Nanobody variants against the PH domain of mouse DCC-interacting protein 13-alpha

Target sequence: LTRKAGYLNARNKTGLVSSTWDRQFYFTQGGNLMSQARGDVAGGLAMDIDNCSVMAVDCEDRRYCFQITSFDGKKSSILQAESKKDHEEWICTINNISK

Starting nanobody (VHH), numbered sequentially along the chain: QVQLVESGGGLVQAGGSLRLSCAASGNLSNILAMGWYRQTPGSQRELVATIFGNLFGYAGNTNYVDSVKGRFTISGDNAKNTVYLQMSSLKPEDTAVYYCNLNKLDDTTDEVDDYWGQGTQVTVSS

All structures and outcomes here were computed, with each design judged at its predicted interface, and none was measured.

1. Changing T to S at position 108 and V to I at position 112, both in CDR3, gave an expected binder much weaker than the starting design, which remained the running best. The binder's T108 had rested against target G15 and L16, with a backbone hydrogen bond to G15, while its V112 lay along target K74 and K75. The variant could not be placed reliably, leaving the effect of these modest changes unexplained.

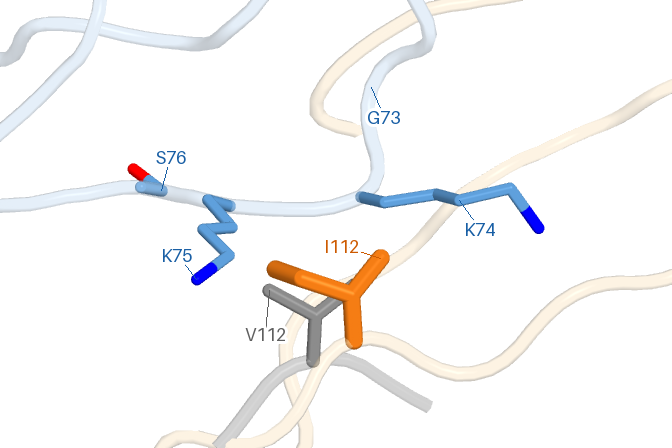
V to I at position 112 near target K74 and K75, with the old side chain gray, the new one orange and target residues blue. Dashes in these pictures mark polar contacts in a single prediction; the discussion ignores those that don't recur across predictions.

2. With F to M at position 52 in CDR2 and N to D at position 103 in CDR3, the variant was expected to be a much weaker binder. No dependable complex emerged. The binder's F52 had covered target S53, T69, S70 and F71, and its N103 had hydrogen-bonded to target K74 and the backbone of D72. Aspartate lacks asparagine's side-chain hydrogen-bond donor and may have been repelled by target D72.

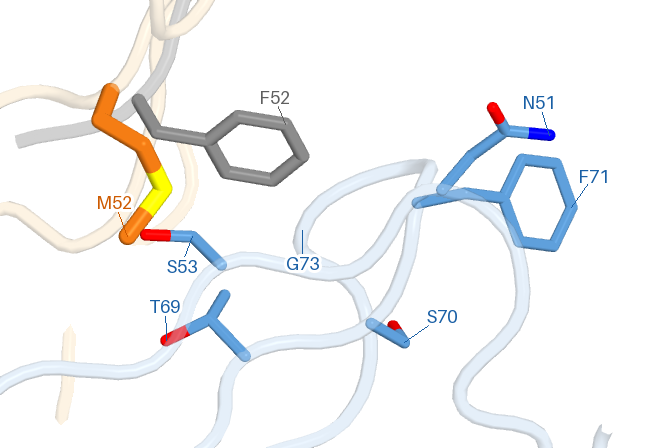
F to M at position 52, laid onto the earlier pose beside target S53, T69, S70 and F71.

3. F to L at position 52 and N to W at position 101 in CDR3 were also expected to make a much weaker binder. The binder gave up its aromatic ring beside target F71 and replaced an amide that had hydrogen-bonded to target K74 with a bulky ring. Its position on the target became uncertain, and either change could have been responsible.

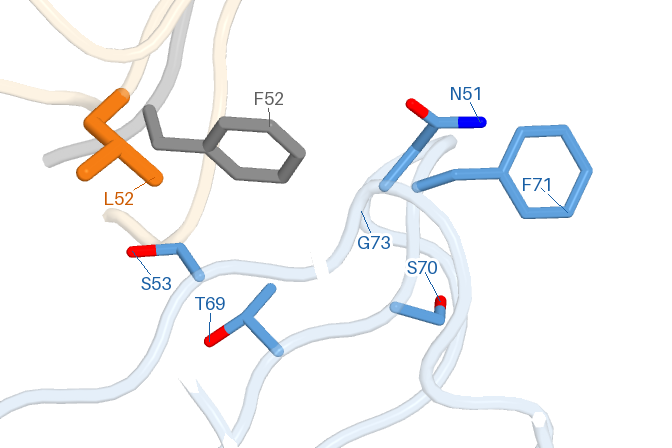
F to L at position 52, laid onto the earlier pose beside target S53, T69, S70 and F71.

4. The variant with T to G at position 108 and D to E at position 114, both in CDR3, was expected to be a stronger binder and became the running best. The binder's G108 kept the backbone bond to target G15, and its longer E114 lay against target K74 while preserving the salt bridge. Binder T109 reached target T14, F52 reached target C52, and N103 bonded to the target's G73 backbone, although N101 and N103 lost their bonds to target K74. Glycine's flexibility or glutamate's reach may have let the loop settle better.

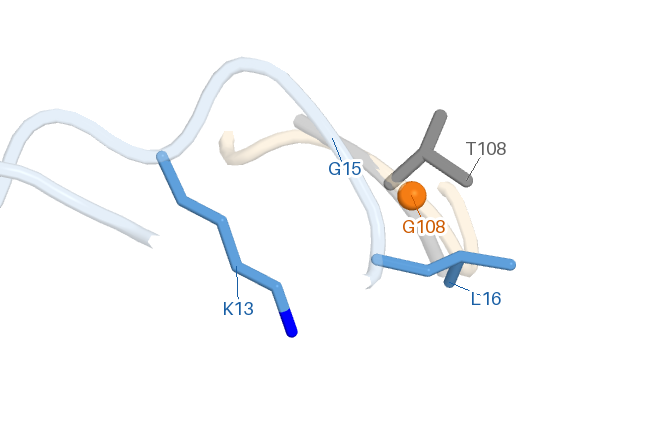
T to G at position 108, with target K13, G15 and L16.

5. Next came D to L at position 107 in CDR3 and E to W at position 114, for an expected binder much weaker than the running best. The binder's D107 had only grazed target K13 and L16, but its E114 had paired with target K74. The model found no reliable placement. Losing two negative charges near these lysines may have contributed.

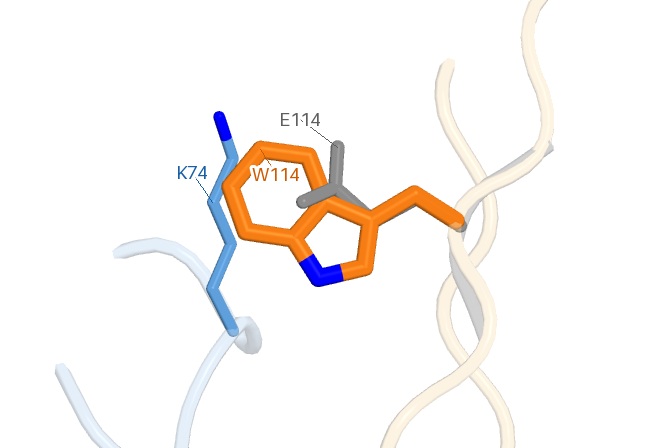
E to W at position 114, laid onto the earlier pose beside target K74.

6. Combining F to E at position 52 with G to S at position 108 was expected to yield a much weaker binder. The binding arrangement was unresolved. Glutamate probably suited the uncharged patch around target C52, T69 and F71 poorly, though serine could also have disturbed the binder's backbone bond to target G15.

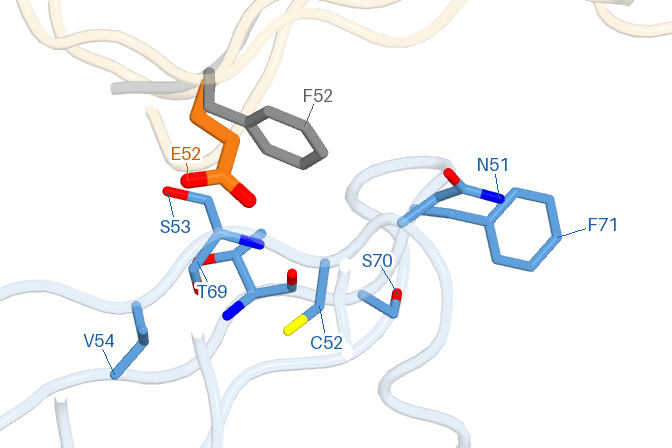
F to E at position 52, laid onto the earlier pose beside target C52, S53, T69 and F71.

7. Y to I at position 58 in CDR2, together with D to E at position 110 in CDR3, left an expected binder that was much weaker. Binder I58 did not keep tyrosine's contact with target M55. Binder E110 retained the salt bridge to target R11 and touched N12, but the backbone-to-backbone bond with target K13 disappeared, as did binder T109's contact with target T14. The longer acid may have pushed the loop out of register.

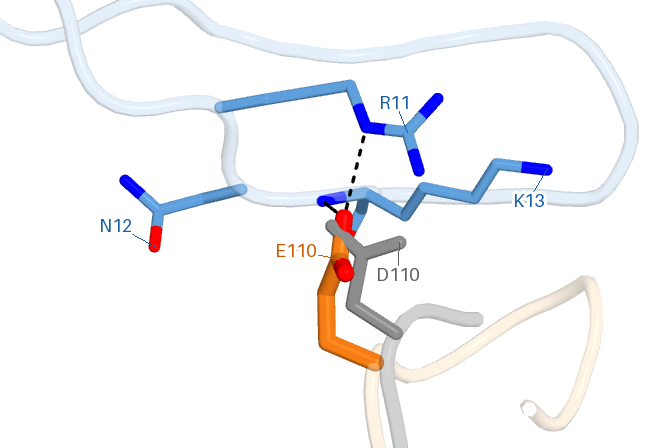
D to E at position 110, with target R11, N12 and K13.

8. A variant carrying Y to R at position 58 and V to A at position 112 was expected to be a weaker binder. The contact with target M55 was again lost. Binder A112 still touched target K74 and added a backbone bond to it, but binder D110 lost its hydrogen bonds to target K13, and T109 left target T14. The gain on one side of CDR3 may have come at the expense of the other.

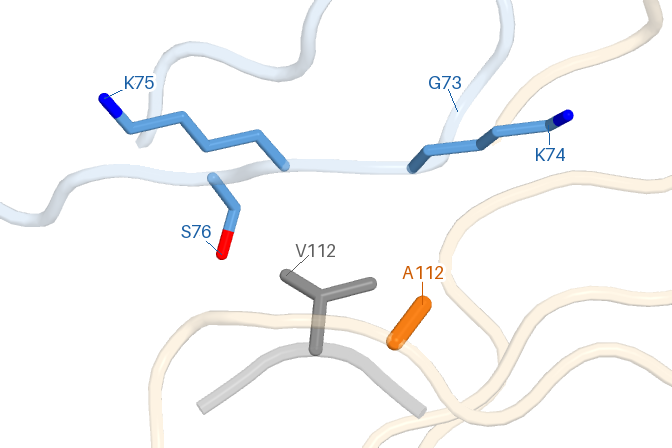
V to A at position 112, with target G73, K74, K75 and S76.

9. With D to F at position 107 and T to D at position 109 in CDR3, the expectation was a much weaker binder. Binder F107 made a hydrophobic contact with target L16, but D109 lost threonine's contact with target T14 and only brushed K13. Binder D110's backbone-to-backbone bond with target K13 also went, as did F52's contact with target C52. The new contact apparently did not compensate.

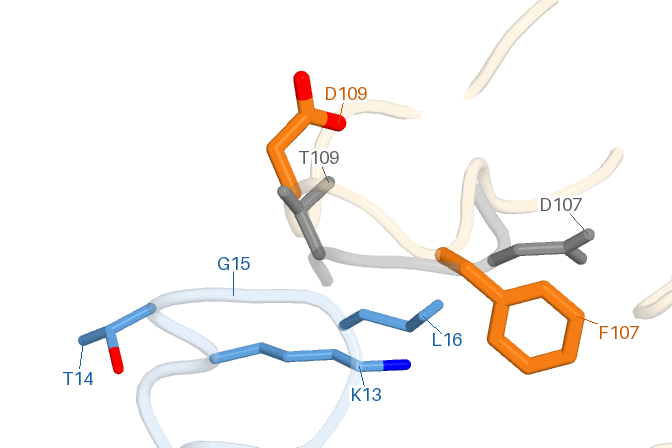
T to D at position 109 and D to F at position 107, with target K13, T14, G15 and L16.

10. I to L at position 31 in CDR1 and F to V at position 52 produced a variant expected to be a much stronger binder, and it became the running best. Neither residue at position 31 touched the target consistently. Binder V52 kept target C52, S53, T69 and F71 while releasing S70. Around it, binder L32 reached target T69, T50 reached target D72, and framework N61 bonded to the target's C52 backbone. The smaller side chain may have let these neighbours approach, outweighing losses that included binder E114's salt bridge to target K74. An indirect effect of binder L31 could not be excluded.

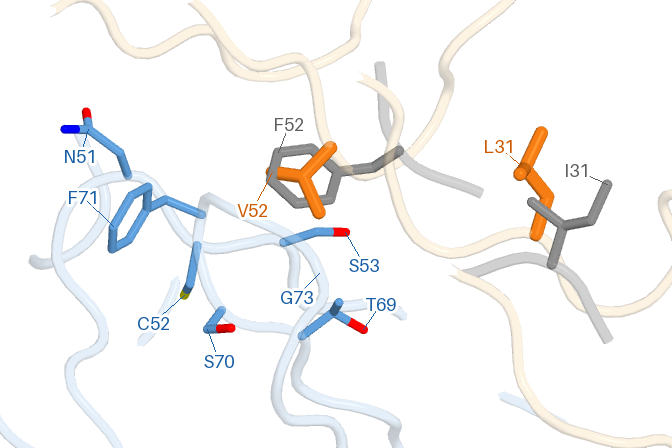
F to V at position 52 and I to L at position 31, with target C52, S53, T69, S70 and F71.

11. The pairing of L to F at position 32 in CDR1 and G to A at position 53 in CDR2 was expected to be a much weaker binder than the new running best. Binder L32 had nestled against target T69 and S76, while binder G53 just skimmed target S53. No trustworthy complex was obtained. The ring may have crowded leucine's site, but alanine's part could not be separated.

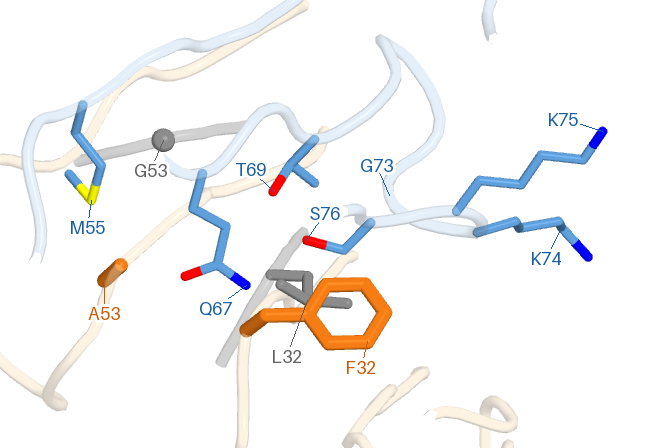
L to F at position 32 and G to A at position 53, with target Q67, T69 and S76.

12. A variant with L to V at position 105 in CDR3 and G to S at position 108 was expected to be a much weaker binder. Binder V105 lost leucine's faint contact with target Q67 and S76. Where glycine now only grazed target K13, binder S108 touched target G15 and L16 and formed a backbone bond to G15. However, binder T109 left target T14, and D110 lost its backbone-to-backbone bond with target K13, which may have mattered more.

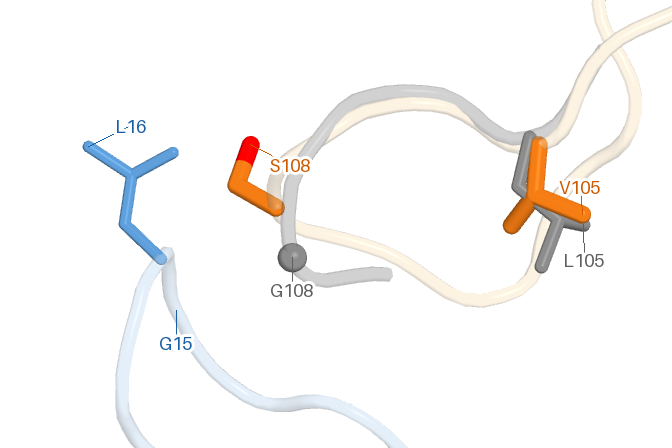
G to S at position 108 and L to V at position 105, with the old binder laid onto the new pose beside target G15 and L16.

13. Changing V to I at position 52 and E to Q at position 111 in CDR3 gave a weaker expected binder. Binder I52 kept target C52, S53 and F71 but lost T69, and Q111 had only a slight hold on target T14, where glutamate had rested. Binder L32 gained target G73. Either the extra carbon or the missing charge could have loosened the fit.

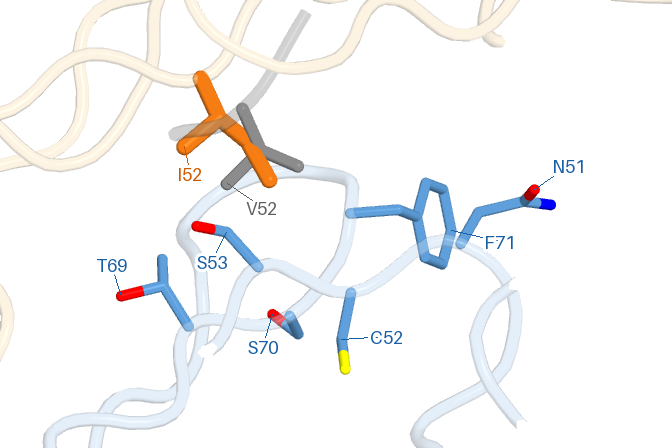
V to I at position 52, with target C52, S53, T69 and F71.

14. V to F at position 52, alongside N to G at position 103, was expected to result in a much weaker binder. The complex could not be modelled with confidence. Besides restoring the larger ring, the changes removed the binder's amide that had bonded to the target's D72 backbone and lain against G73. Phenylalanine had been accommodated in earlier designs, so losing the amide plausibly contributed.

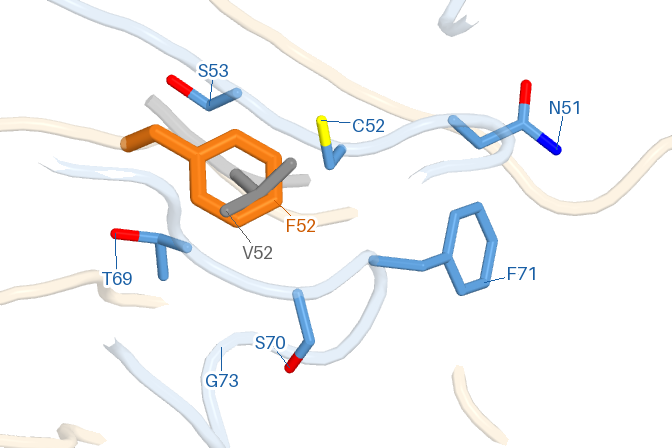
V to F at position 52, with target C52, S53, T69, S70 and F71.

15. For G to A at position 53 with L to Y at position 105, a much weaker binder was expected. The original residues had been marginal, with binder G53 near target S53 and binder L105 near target Q67 and S76. Those light contacts did not explain why the variant had no reliable position on the target.

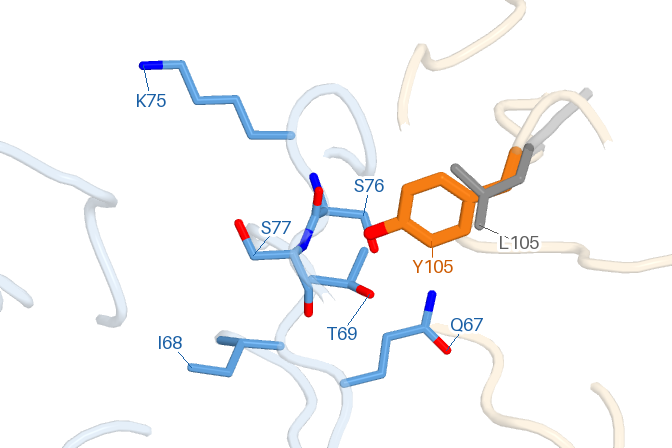
L to Y at position 105, laid onto the earlier pose beside target Q67, T69 and S76.

16. The variant combining V to F at position 52 and T to Q at position 109 was expected to be a much weaker binder. Binder Q109 kept target G15 but lost T14. With phenylalanine back, the contacts that binder L32, T50 and N61 had gained in variant 10 vanished, even though L31 remained. This supported the inference that valine made room for them. Binder E114's salt bridge to target K74 returned, apparently without offsetting the losses.

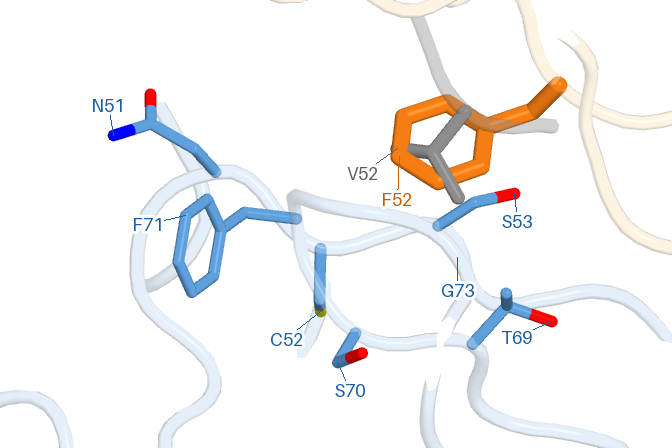
V to F at position 52, with target C52, S53, T69, S70 and F71.

17. G to R at position 53 and D to T at position 110 made for a much weaker expected binder. The backbone of binder R53 bonded to target S53, and binder E114 regained its salt bridge to target K74. Binder T110 kept the hydrogen bonds to target K13 but, being neutral, could not form the salt bridge with target R11. That loss was the likeliest cost.

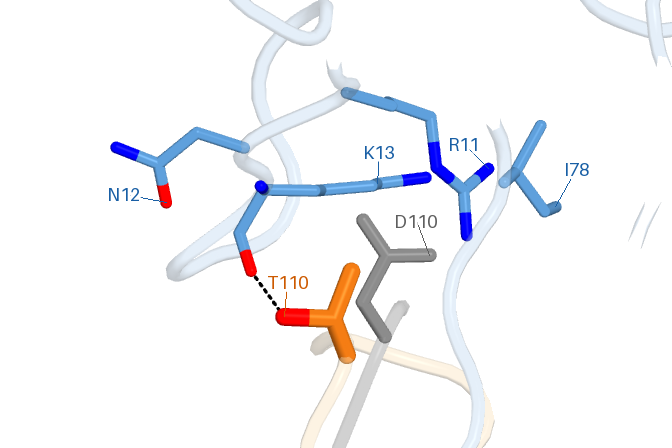
D to T at position 110, with target R11, N12, K13 and I78.

18. With D to G at position 110 and V to W at position 112, the variant was expected to be a much weaker binder. Its placement was unresolved. Glycine removed the binder's carboxylate facing target R11, while tryptophan added considerable bulk where valine had lain against target K74. Either could have dislodged CDR3.

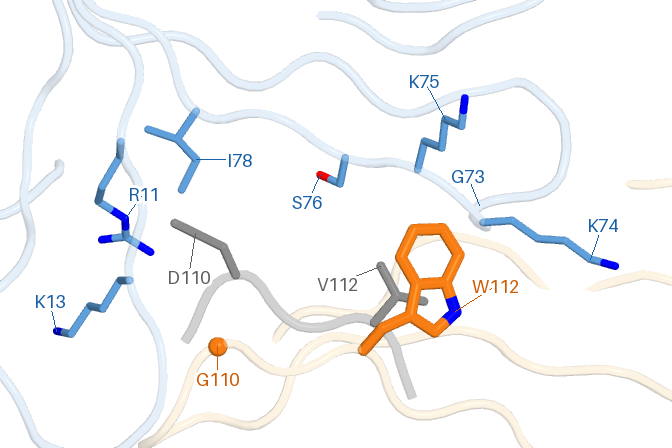
V to W at position 112 and D to G at position 110, laid onto the earlier pose beside target R11, K13 and K74.

19. G to K at position 53 and G to D at position 108 were expected to give a binder of about the same strength, and the running best was retained. The backbone of binder K53 bonded to target S53, and binder D108 touched target L16. Binder L32 and L55 gained target G73 and M55 respectively, while V52 lost target F71. These shifts may have balanced out, and glycine was evidently not essential at either position.

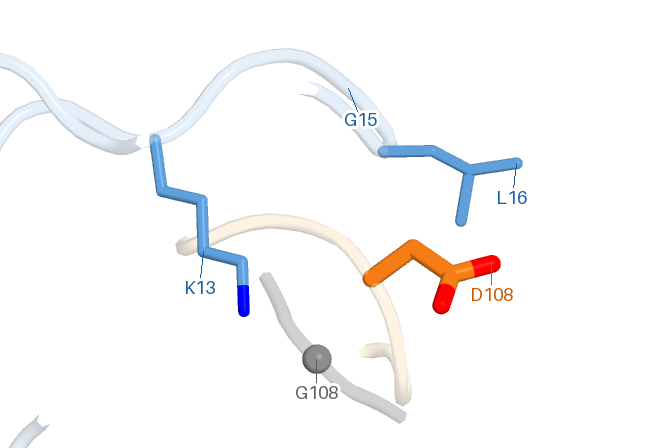
G to D at position 108, with target K13, G15 and L16.

The overall best was variant 10, expected to be a much stronger binder than the start, with a confidently predicted interface. It carried I to L at position 31, F to V at position 52, T to G at position 108 and D to E at position 114.

Final sequence: QVQLVESGGGLVQAGGSLRLSCAASGNLSNLLAMGWYRQTPGSQRELVATIVGNLFGYAGNTNYVDSVKGRFTISGDNAKNTVYLQMSSLKPEDTAVYYCNLNKLDDGTDEVDEYWGQGTQVTVSS

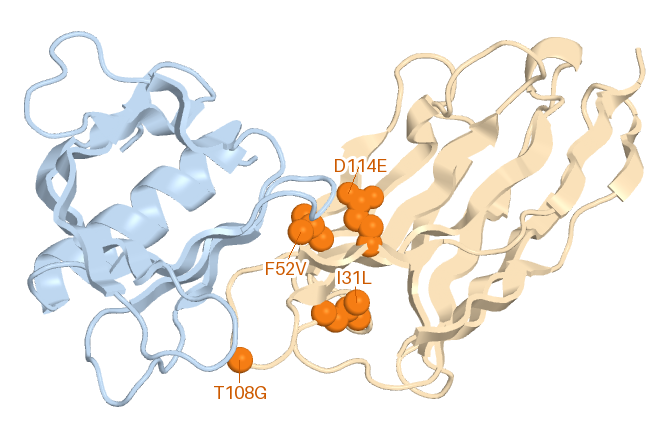
The whole final complex, with the target pale blue, the binder pale orange and side chains that differ from the start as orange spheres.

Because changes always came in pairs, the preferences at single positions remained inferences. At the target surface formed by C52, S53, T69 and F71, the predictions favored a compact hydrophobic valine at binder position 52. Around it they kept binder L32 against target T69 and S76, L47 against target F71, and polar T50, N61, N63 and N103 bonding to the target's F71 backbone, C52 backbone, N51 and D72 backbone respectively.

Along CDR3, the predictions favored a short acid, D110, able both to pair with target R11 and to bond to the K13 backbone. Binder T109 and E111 supported it against target T14, while V112 and E114 lay along target K74, with no salt bridge needed there. Binder position 108 did well with glycine and tolerated aspartate, whereas every variant with serine there fared poorly.

The predictions argued against larger or charged residues at binder position 52, alanine at 53, new aromatic rings at 32, 101, 105, 107, 112 or 114, and replacing Y58, N103, T109 or D110. Above all, they disfavored extra contacts gained at the expense of CDR3's hold on target R11, K13 and T14.